User: The target is the HTH arsR-type domain-containing protein: MPGELPHPERSDIQLTDVLFALSDPERLAITRQLADGPLDMAECHATDPNLPKSTKSHFMKVLREAGVIRNEPNGRRRILTLRRDDLDALFPGLLDSVLRD

The starting antibody Fv, with heavy (HC) and light (LC) chains each numbered sequentially, is: VH: QVQLVQSGAEVKKPGSSVKVSCKASGGRFRSFTIGWVRQAPGQGLEWVGSVLVYYGTANYARKFQGRVTITADKSSNIAYMELTSLRFEDTAVYYCARTRLLTVDDDPNRTIGVMEVWGQGTTVTVSS VL: QSALTQPPSASGSPGQSVTISCTGTYNDIGEDYYVSWYQQHAGKVPKLMIFEDDERASGVPDRFSGSKSGNTASLTVSGLQAEDEADYYCSSSEVNSKTTVFGGGTKLTVL

The two are predicted to dock like this:
């Protein structure tokens, strides 16, 4: 069974951590893929098809620990979701600007 | 509830080409991998190839390398398989399948594909 | 040669258990390979039954189980029912591979 990963509580999410997590083009692209709802982790893709998988894994960790995404088990799968409710509550308008293309 | 609907049956002459379509509904097509599997009359399943829609990159079984092209059109949610230089042996039902990519061993660097949802099949008959 | 070998046929009586094997060459079933099983009734499309060696797909009854030991994967159907009469295919995917290989199929007859 996949294990649960740590996620910050809403009250522990800091604006500067969120902005740092989103400051990288690949992490931003990952975040934008989740705008339309959850994805299996394996189906959330880097823009560079040659990006090492360990680097992609690290990007997911940075986004999770900042409170931008959740990474949760669903059976044997890992499902990524955007923490939209938390971020909209804490930083109104931030995600809308980030997800606007 | 992903659904895949394929184009209709085709009758082709040897040496010609066939292009089978697979229209997806439900889910997010740009995140899909679409696999293609064929089954000759009275025979087993044979993997032809796949396309990872996000990148548009395809992979083919060695047997079909050079004769098959698998593509996807993100705007219409349709994947295509084109097989050229048709032979009598290419007579088969051709299935598309949504190949779900899964992480294994709770390790994001280890993935496999699983053909979870199948289209209804397209019969291609190669006859003179 | 990466062919997966299945017996061409298997049979059992209602209520019995039957096991269908899927044997690869050295590296076609093993540590970095994951096996799926598909059921196909005559004239129907294939249906995913088991993936990741032993995980049942949604809606698949508990009497279907998968296992893998060394170079052999097995599908076991317990409490055999008439509706289980079908062709069964194993497939193998190497971790991070972009390809899939199918076995030749096993025709399961319910006596």
């Amino acid at each position: 069974m996949p294990g649960e990963l740590p996620h910050p509580e809403r009250s522990d999410i800091q604006l500067t951590d969120v902005l740092f997590a989103l400051s990288d083009p690949e992490r931003l692209a990952i975040t934008r893929q989740l705008a339309d709802g959850p994805l299996d982790m394996a189906e959330c893709h880097a823009t560079d098809p040659n990006l090492p998988k360990s680097t992609k894994s690290h990007f997911m960790k940075v986004l999770r620990e900042a409170g931008v995404i959740r990474n949760e088990p669903n059976g044997r799968r890992r499902i990524l979701t955007l923490r939209r409710d938390d971020l909209d509550a804490l930083f109104p308008g931030l995600l809308d600007s980030v997800l606007r293309d | 509830q992903v659904q895949l609907v394929q184009s209709g049956a085709e009758v082709k002459k040897p040496g010609s080409s066939v292009k089978v379509s697979c229209k997806a509904s439900g889910g997010r097509f740009r995140s899909f991998t679409i696999g293609w599997v064929r089954q000759a009359p009275g025979q087993g399943l044979e993997w032809v190839g796949s396309v990872l829609v996000y990148y548009g990159t395809a992979n083919y079984a060695r047997k079909f390398q050079g004769r098959v092209t698998i593509t996807a059109d993100k705007s219409s949610n349709i994947a295509y398989m084109e097989l050229t230089s048709l032979r009598f042996e290419d007579t088969a039902v051709y299935y598309c399948a949504r190949t779900r990519l899964l992480t294994v061993d709770d390790d994001p660097n280890r993935t496999i594909g699983v053909m979870e949802v199948w289209g209804q099949g397209t019969t291609v008959t190669v006859s003179s | 040669q990466s062919a997966l070998t299945q017996p061409p046929s298997a049979s059992g009586s209602p209520g019995q258990s039957v096991t269908i094997s899927c044997t690869g060459t050295y590296n076609d079933i093993g540590e970095d390979y994951y096996v799926s099983w598909y059921q196909q009734h005559a004239g129907k499309v294939p249906k995913l039954m088991i993936f990741e060696d032993d995980e049942r797909a949604s809606g698949v009854p508990d009497r279907f189980s998968g296992s893998k030991s060394g170079n052999t994967a097995s599908l076991t159907v317990s409490g055999l029912q008439a509706e289980d009469e079908a062709d069964y295919y194993c497939s193998s995917s190497e971790v991070n591979s972009k390809t899939t290989v199918f076995g030749g199929g096993t025709k399961l007859t319910v006596l």

Expert: All structures and binding effects here are computed predictions, not measurements.

User: Round 1 is HC Y54L+R98Y+N109A with LC N96Y. On the target, HC Y54 touches Q33 and H45, HC R98 pairs with E43, and both asparagines meet K53. What happens?

Expert: The modelled interface deteriorates, and the antibody cannot be placed reliably. Losing an aromatic contact or a salt bridge may matter, but no substitution is isolated.

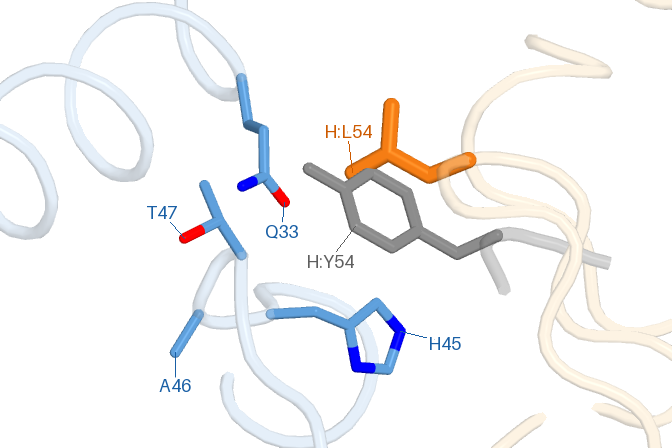
HC Y54L near target Q33, H45, A46 and T47, with the old side chain gray, the new one orange and target residues blue. Each close-up shows one of several predicted models, with close polar atoms joined by dashes; only those that persist from model to model count as bonds in the text.

User: What about LC N96D alone, where the asparagine rests against target K53?

Expert: The modelled interface holds about level, so the baseline stays. The aspartate forms a salt bridge with K53, but contacts shift elsewhere, perhaps offsetting it.

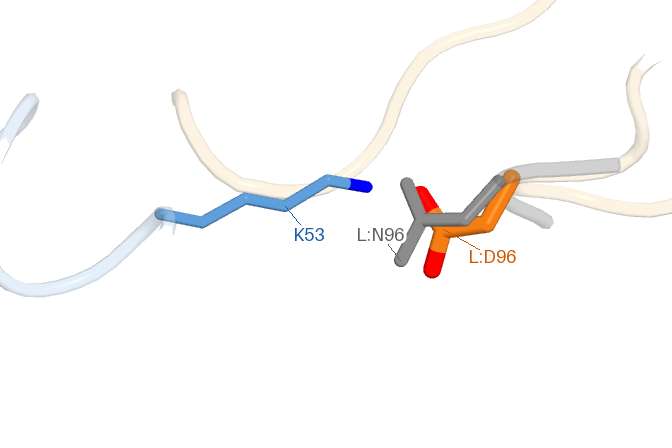
LC N96D beside target K53.

User: Next is HC F32Q+P108E. The phenylalanine has no steady contact, and the proline lies against target M41 and S57.

Expert: The modelled interface deteriorates, leaving no dependable pose. Replacing proline may loosen CDR-H3 and put a charge beside the methionine.

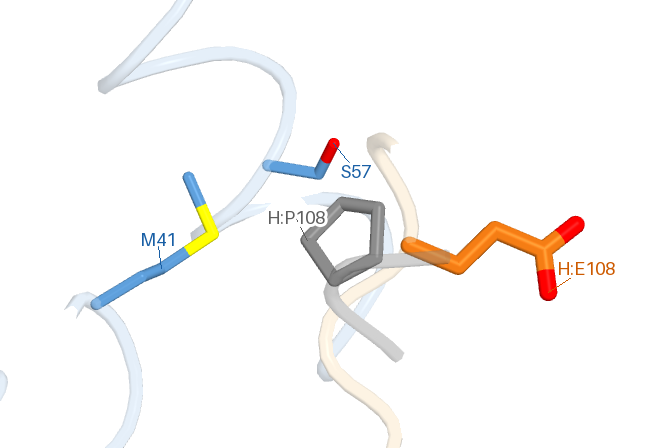
HC P108E near target M41 and S57.

User: And HC Y55W? This tyrosine touches target H45, A46 and P49, and hydrogen-bonds to the A46 backbone.

Expert: With tryptophan, the modelled interface deteriorates and placement becomes uncertain. The larger ring may not fit against this loop.

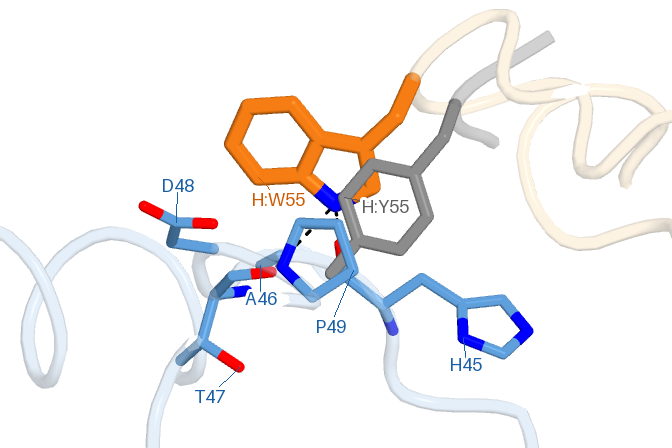
HC Y55W beside target residues H45 through P49.

User: Round 5 combines HC R100Y with LC N96Y. The arginine pairs with target D40 but sits near the like-charged R77, while the asparagine touches K53.

Expert: The modelled interface deteriorates, with no trustworthy pose. Any relief of repulsion may be outweighed by the lost salt bridge or either ring's bulk.

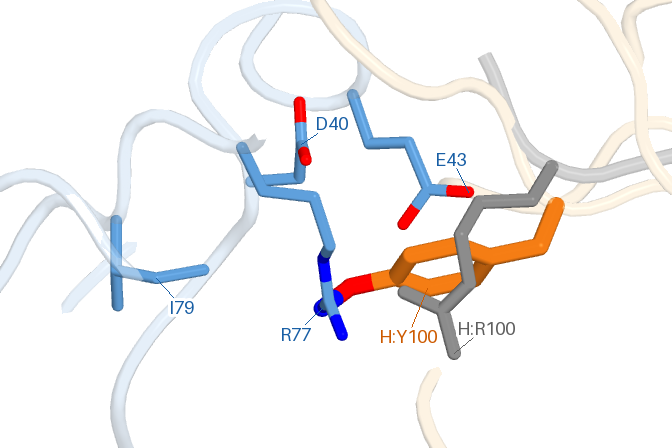
HC R100Y among target D40, E43, R77 and I79.

User: How about HC R30S+N109D+T111D with LC E94P? HC N109 contacts target K53 and S54, HC T111 grazes A42 and K53, and the others lack steady partners.

Expert: The modelled interface deteriorates. No reliable binding geometry emerges to show which substitution is responsible.

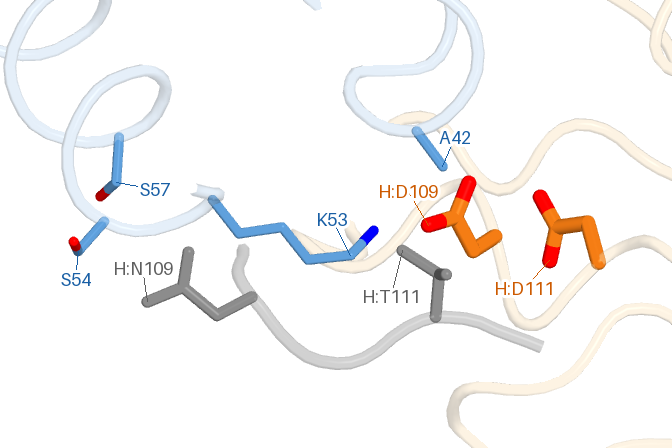
HC N109D+T111D near target A42, K53, S54 and S57, with the variant laid onto the baseline's pose.

User: What does HC T99K do, given that the threonine only brushes target E43?

Expert: It makes the modelled interface deteriorate, and the pose is unresolved. So slight a contact explains little, though a long, charged side chain might disturb the base of CDR-H3.

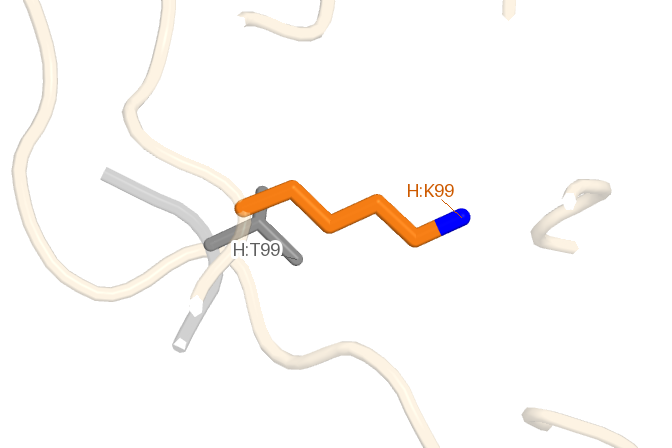
HC T99K, with no target residue close enough to draw.

User: HC R98W replaces the arginine that forms a salt bridge with target E43. How does it fare?

Expert: The modelled interface deteriorates, without a credible pose. Like the tyrosine in round 1, tryptophan is bulky and neutral, probably a poor partner for glutamate.

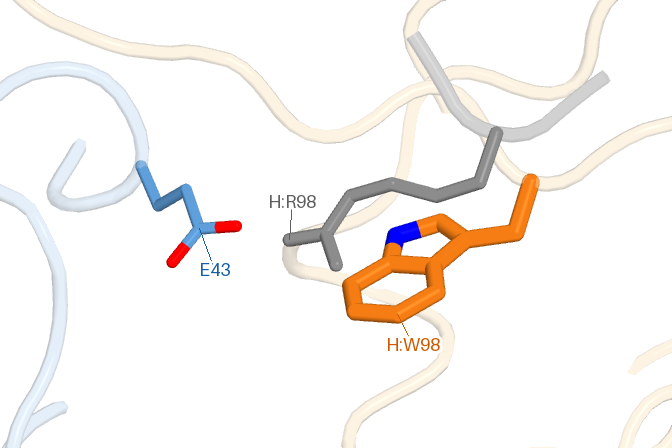
HC R98W near target E43.

User: Round 9 is HC L101V. The leucine lies against target A42 and E43, and its backbone hydrogen-bonds to E43.

Expert: Here the modelled interface deteriorates and the antibody has no settled position. Valine is shorter and branches nearer the backbone, so it may fill this spot less well.

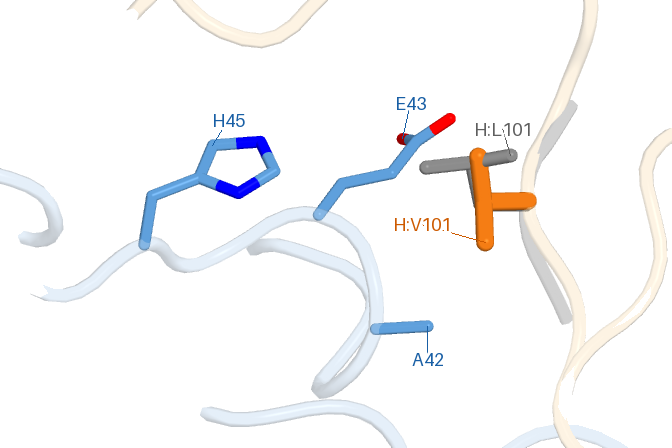
HC L101V near target A42, E43 and H45.

User: And HC T111S, at the threonine that skims target A42 and K53?

Expert: The modelled interface deteriorates, and no pose is convincing. Those faint contacts don't explain why losing a methyl group matters.

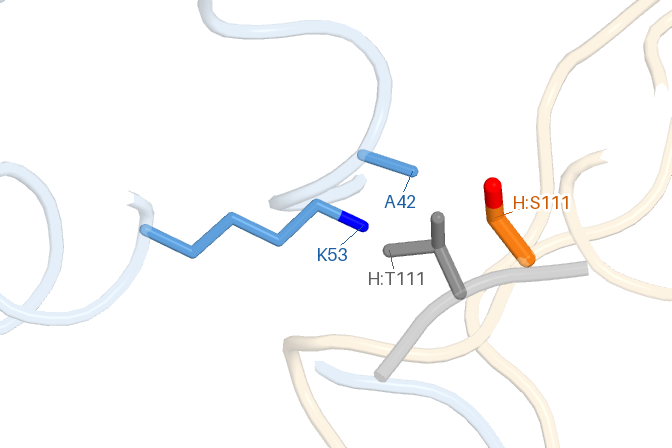
HC T111S near target A42 and K53.

User: Next comes HC F32Q+T103S+N109D with LC N96D. HC F32 has no steady partner, HC T103 touches target M41 and A42, and both asparagines meet K53.

Expert: The modelled interface improves, making this the baseline. HC Q32 grazes target E43, HC S103 lightly meets D40, M41, A42 and R76, and HC D109 rests against K53. LC D96 has no steady contact, while HC S31 gains a backbone hydrogen bond to target H45. Added negative charge may suit the lysine's surroundings, but the credit belongs to the set.

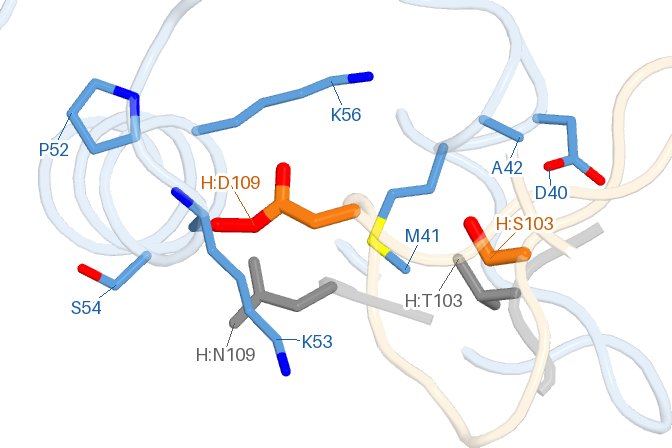
HC T103S+N109D near target D40, M41, A42, K53 and S54.

User: What about LC E52D? The glutamate's backbone hydrogen-bonds to target R76.

Expert: The modelled interface improves greatly, and the substitution joins the baseline. Aspartate keeps that bond and adds salt bridges to target R76 and R77. The charge is unchanged, so the shorter side chain probably positions the carboxylate better.

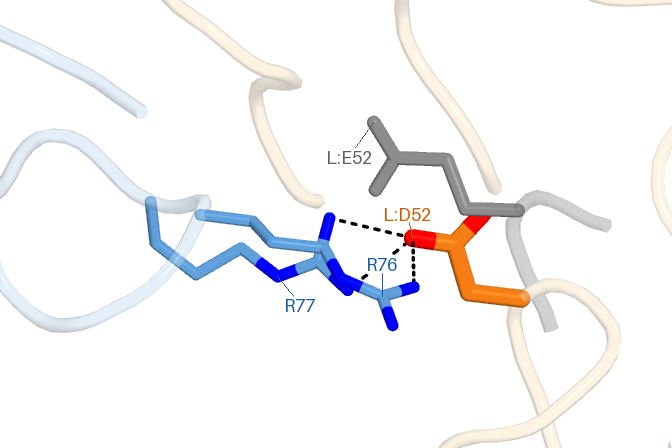
LC E52D beside target R76 and R77.

User: Round 13 pairs HC S103L with LC D52K. The serine now hydrogen-bonds with target D40, R77 and R78, and the aspartate engages R76 and R77.

Expert: The modelled interface deteriorates sharply. HC L103 touches target M41, A42 and R78 without those hydrogen bonds, and LC K52 has no steady contact. Lysine is probably repelled by the arginines, though either substitution could contribute.

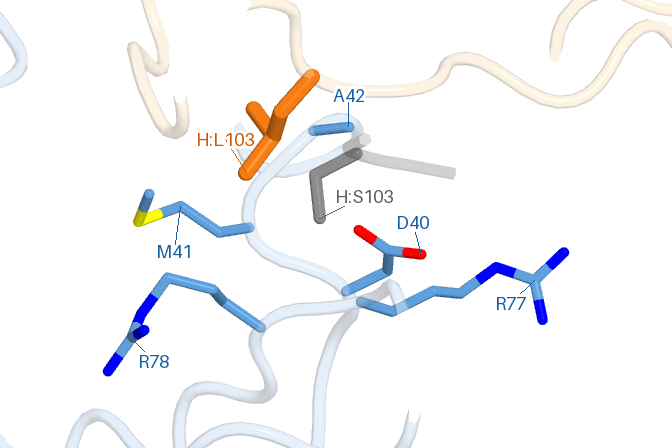
HC S103L among target D40, M41, A42, R77 and R78.

User: And HC R28K+Y54F+Y55Q+S103R? The arginine bonds to the target backbone at Q33, G37 and P38, the tyrosines flank H45, and the serine bonds to D40, R77 and R78.

Expert: There is a large deterioration in the modelled interface, and no reliable pose. Several hydrogen-bonding groups change together, and HC R103 may be crowded and repelled by the target's arginines.

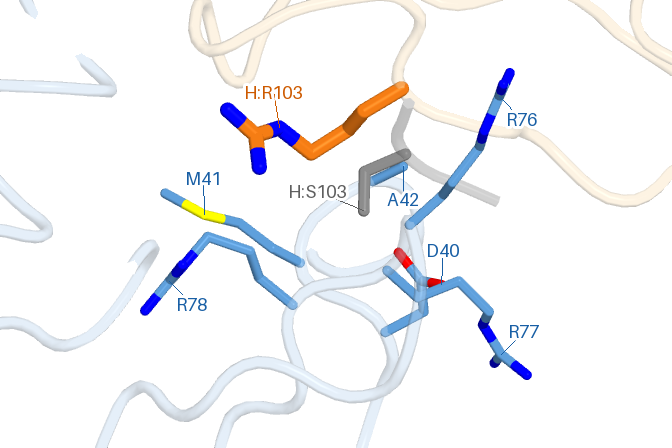
HC S103R near target D40, R76, R77 and R78.

User: What about HC Y55I+L102I+P108G+T111I? In order, these residues touch the target's H45, A46 and P49; D40 and R77; K53; and, faintly, A42.

Expert: The modelled interface deteriorates. HC I55 meets target T47 and P49 without bonding to A46, HC I102 keeps only R77, HC G108 grazes M41, and HC I111 rests on A42. The unchanged HC S103 loses its bonds to target D40 and R77, suggesting that CDR-H3 shifts.

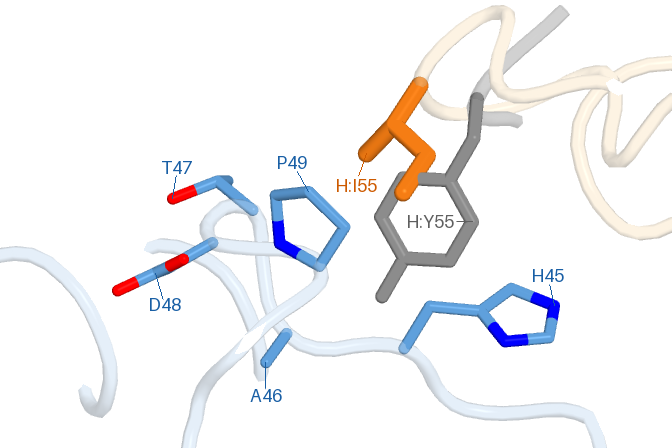
HC Y55I beside target residues H45 through P49.

User: Round 16 is HC Y55H+D105I. The tyrosine bonds to the backbone of target A46, and the aspartate to the backbones of M1 and R76.

Expert: The modelled interface improves, and both substitutions enter the baseline. HC H55 retains the bond to target A46 and contact with P49. HC I105 keeps the R76 backbone bond and nestles against G3, P73, R76 and R78. It plausibly gains by covering the proline and the arginines' nonpolar stems, though its effect is not isolated.

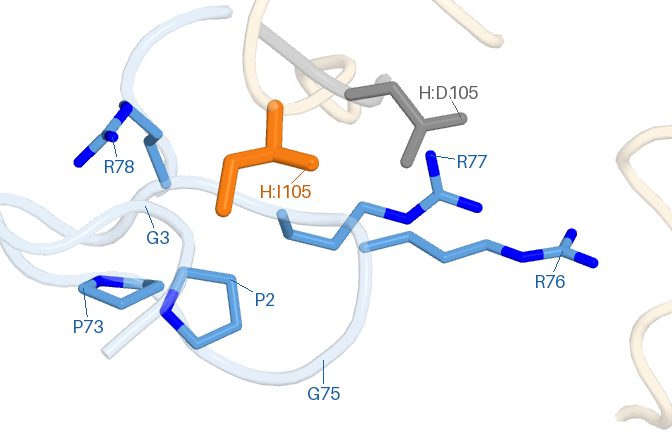
HC D105I among target G3, P73, R76 and R78.

User: And HC R30S+H55Y? The arginine has no steady partner, and the histidine contacts target A46 and P49.

Expert: The modelled interface deteriorates. HC S30 makes no steady contact, and HC Y55 regains its earlier ones, but HC L52 loses target H45. Histidine may fit better, although the serine could be responsible.

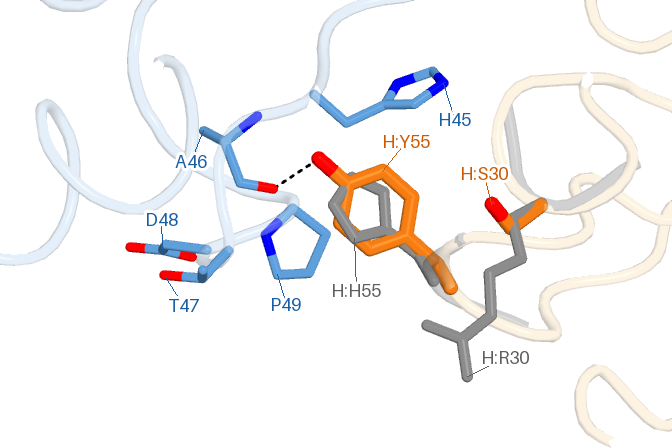
HC H55Y+R30S, with target residues H45 through P49.

User: Which design comes out best?

Expert: The round 16 design, whose modelled interface is confidently placed and far better than the starting one. It carries HC F32Q+Y55H+T103S+D105I+N109D and LC E52D+N96D.

Its sequence is: VH: QVQLVQSGAEVKKPGSSVKVSCKASGGRFRSQTIGWVRQAPGQGLEWVGSVLVYHGTANYARKFQGRVTITADKSSNIAYMELTSLRFEDTAVYYCARTRLLSVIDDPDRTIGVMEVWGQGTTVTVSS VL: QSALTQPPSASGSPGQSVTISCTGTYNDIGEDYYVSWYQQHAGKVPKLMIFDDDERASGVPDRFSGSKSGNTASLTVSGLQAEDEADYYCSSSEVDSKTTVFGGGTKLTVL

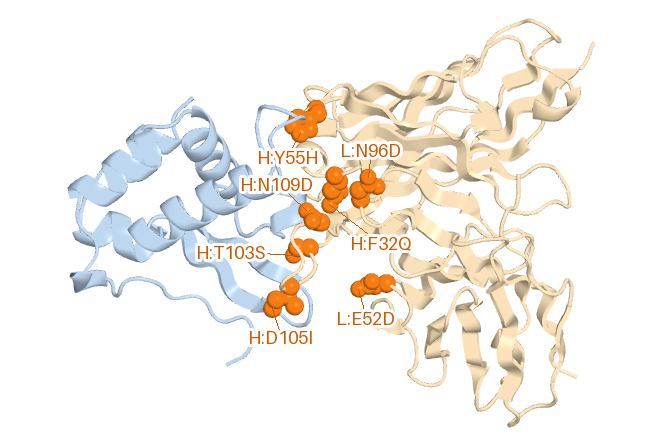
The final complex, with the target pale blue, the binder pale orange and side chains that differ from the start as orange spheres.

User: What does this target want from a binder?

Expert: The predictions favor acidic side chains facing target R76 and R77, supplied by LC D52, D54 and E55. Aspartate at LC 52 is the clearest single gain.

In CDR-H3, they favor leucines at HC 101 and 102 against target A42, E43, D40 and R77, a small hydrogen-bonding serine at HC 103, and a nonpolar isoleucine at HC 105 near target P73. Elsewhere, HC R28 bonds to the target backbone, HC Y54 meets Q33 and H45, and a modest polar ring at HC 55 bonds to A46. Residues introduced in combination are less certain individually.

The predictions argue against tryptophan at HC 55 or 98, lysine at HC 99, and trimming HC L101 or T111. Judging from combined substitutions, they also disfavor replacing HC P108, adding bulk at HC 103, and putting positive charge at LC 52 beside the target's arginines.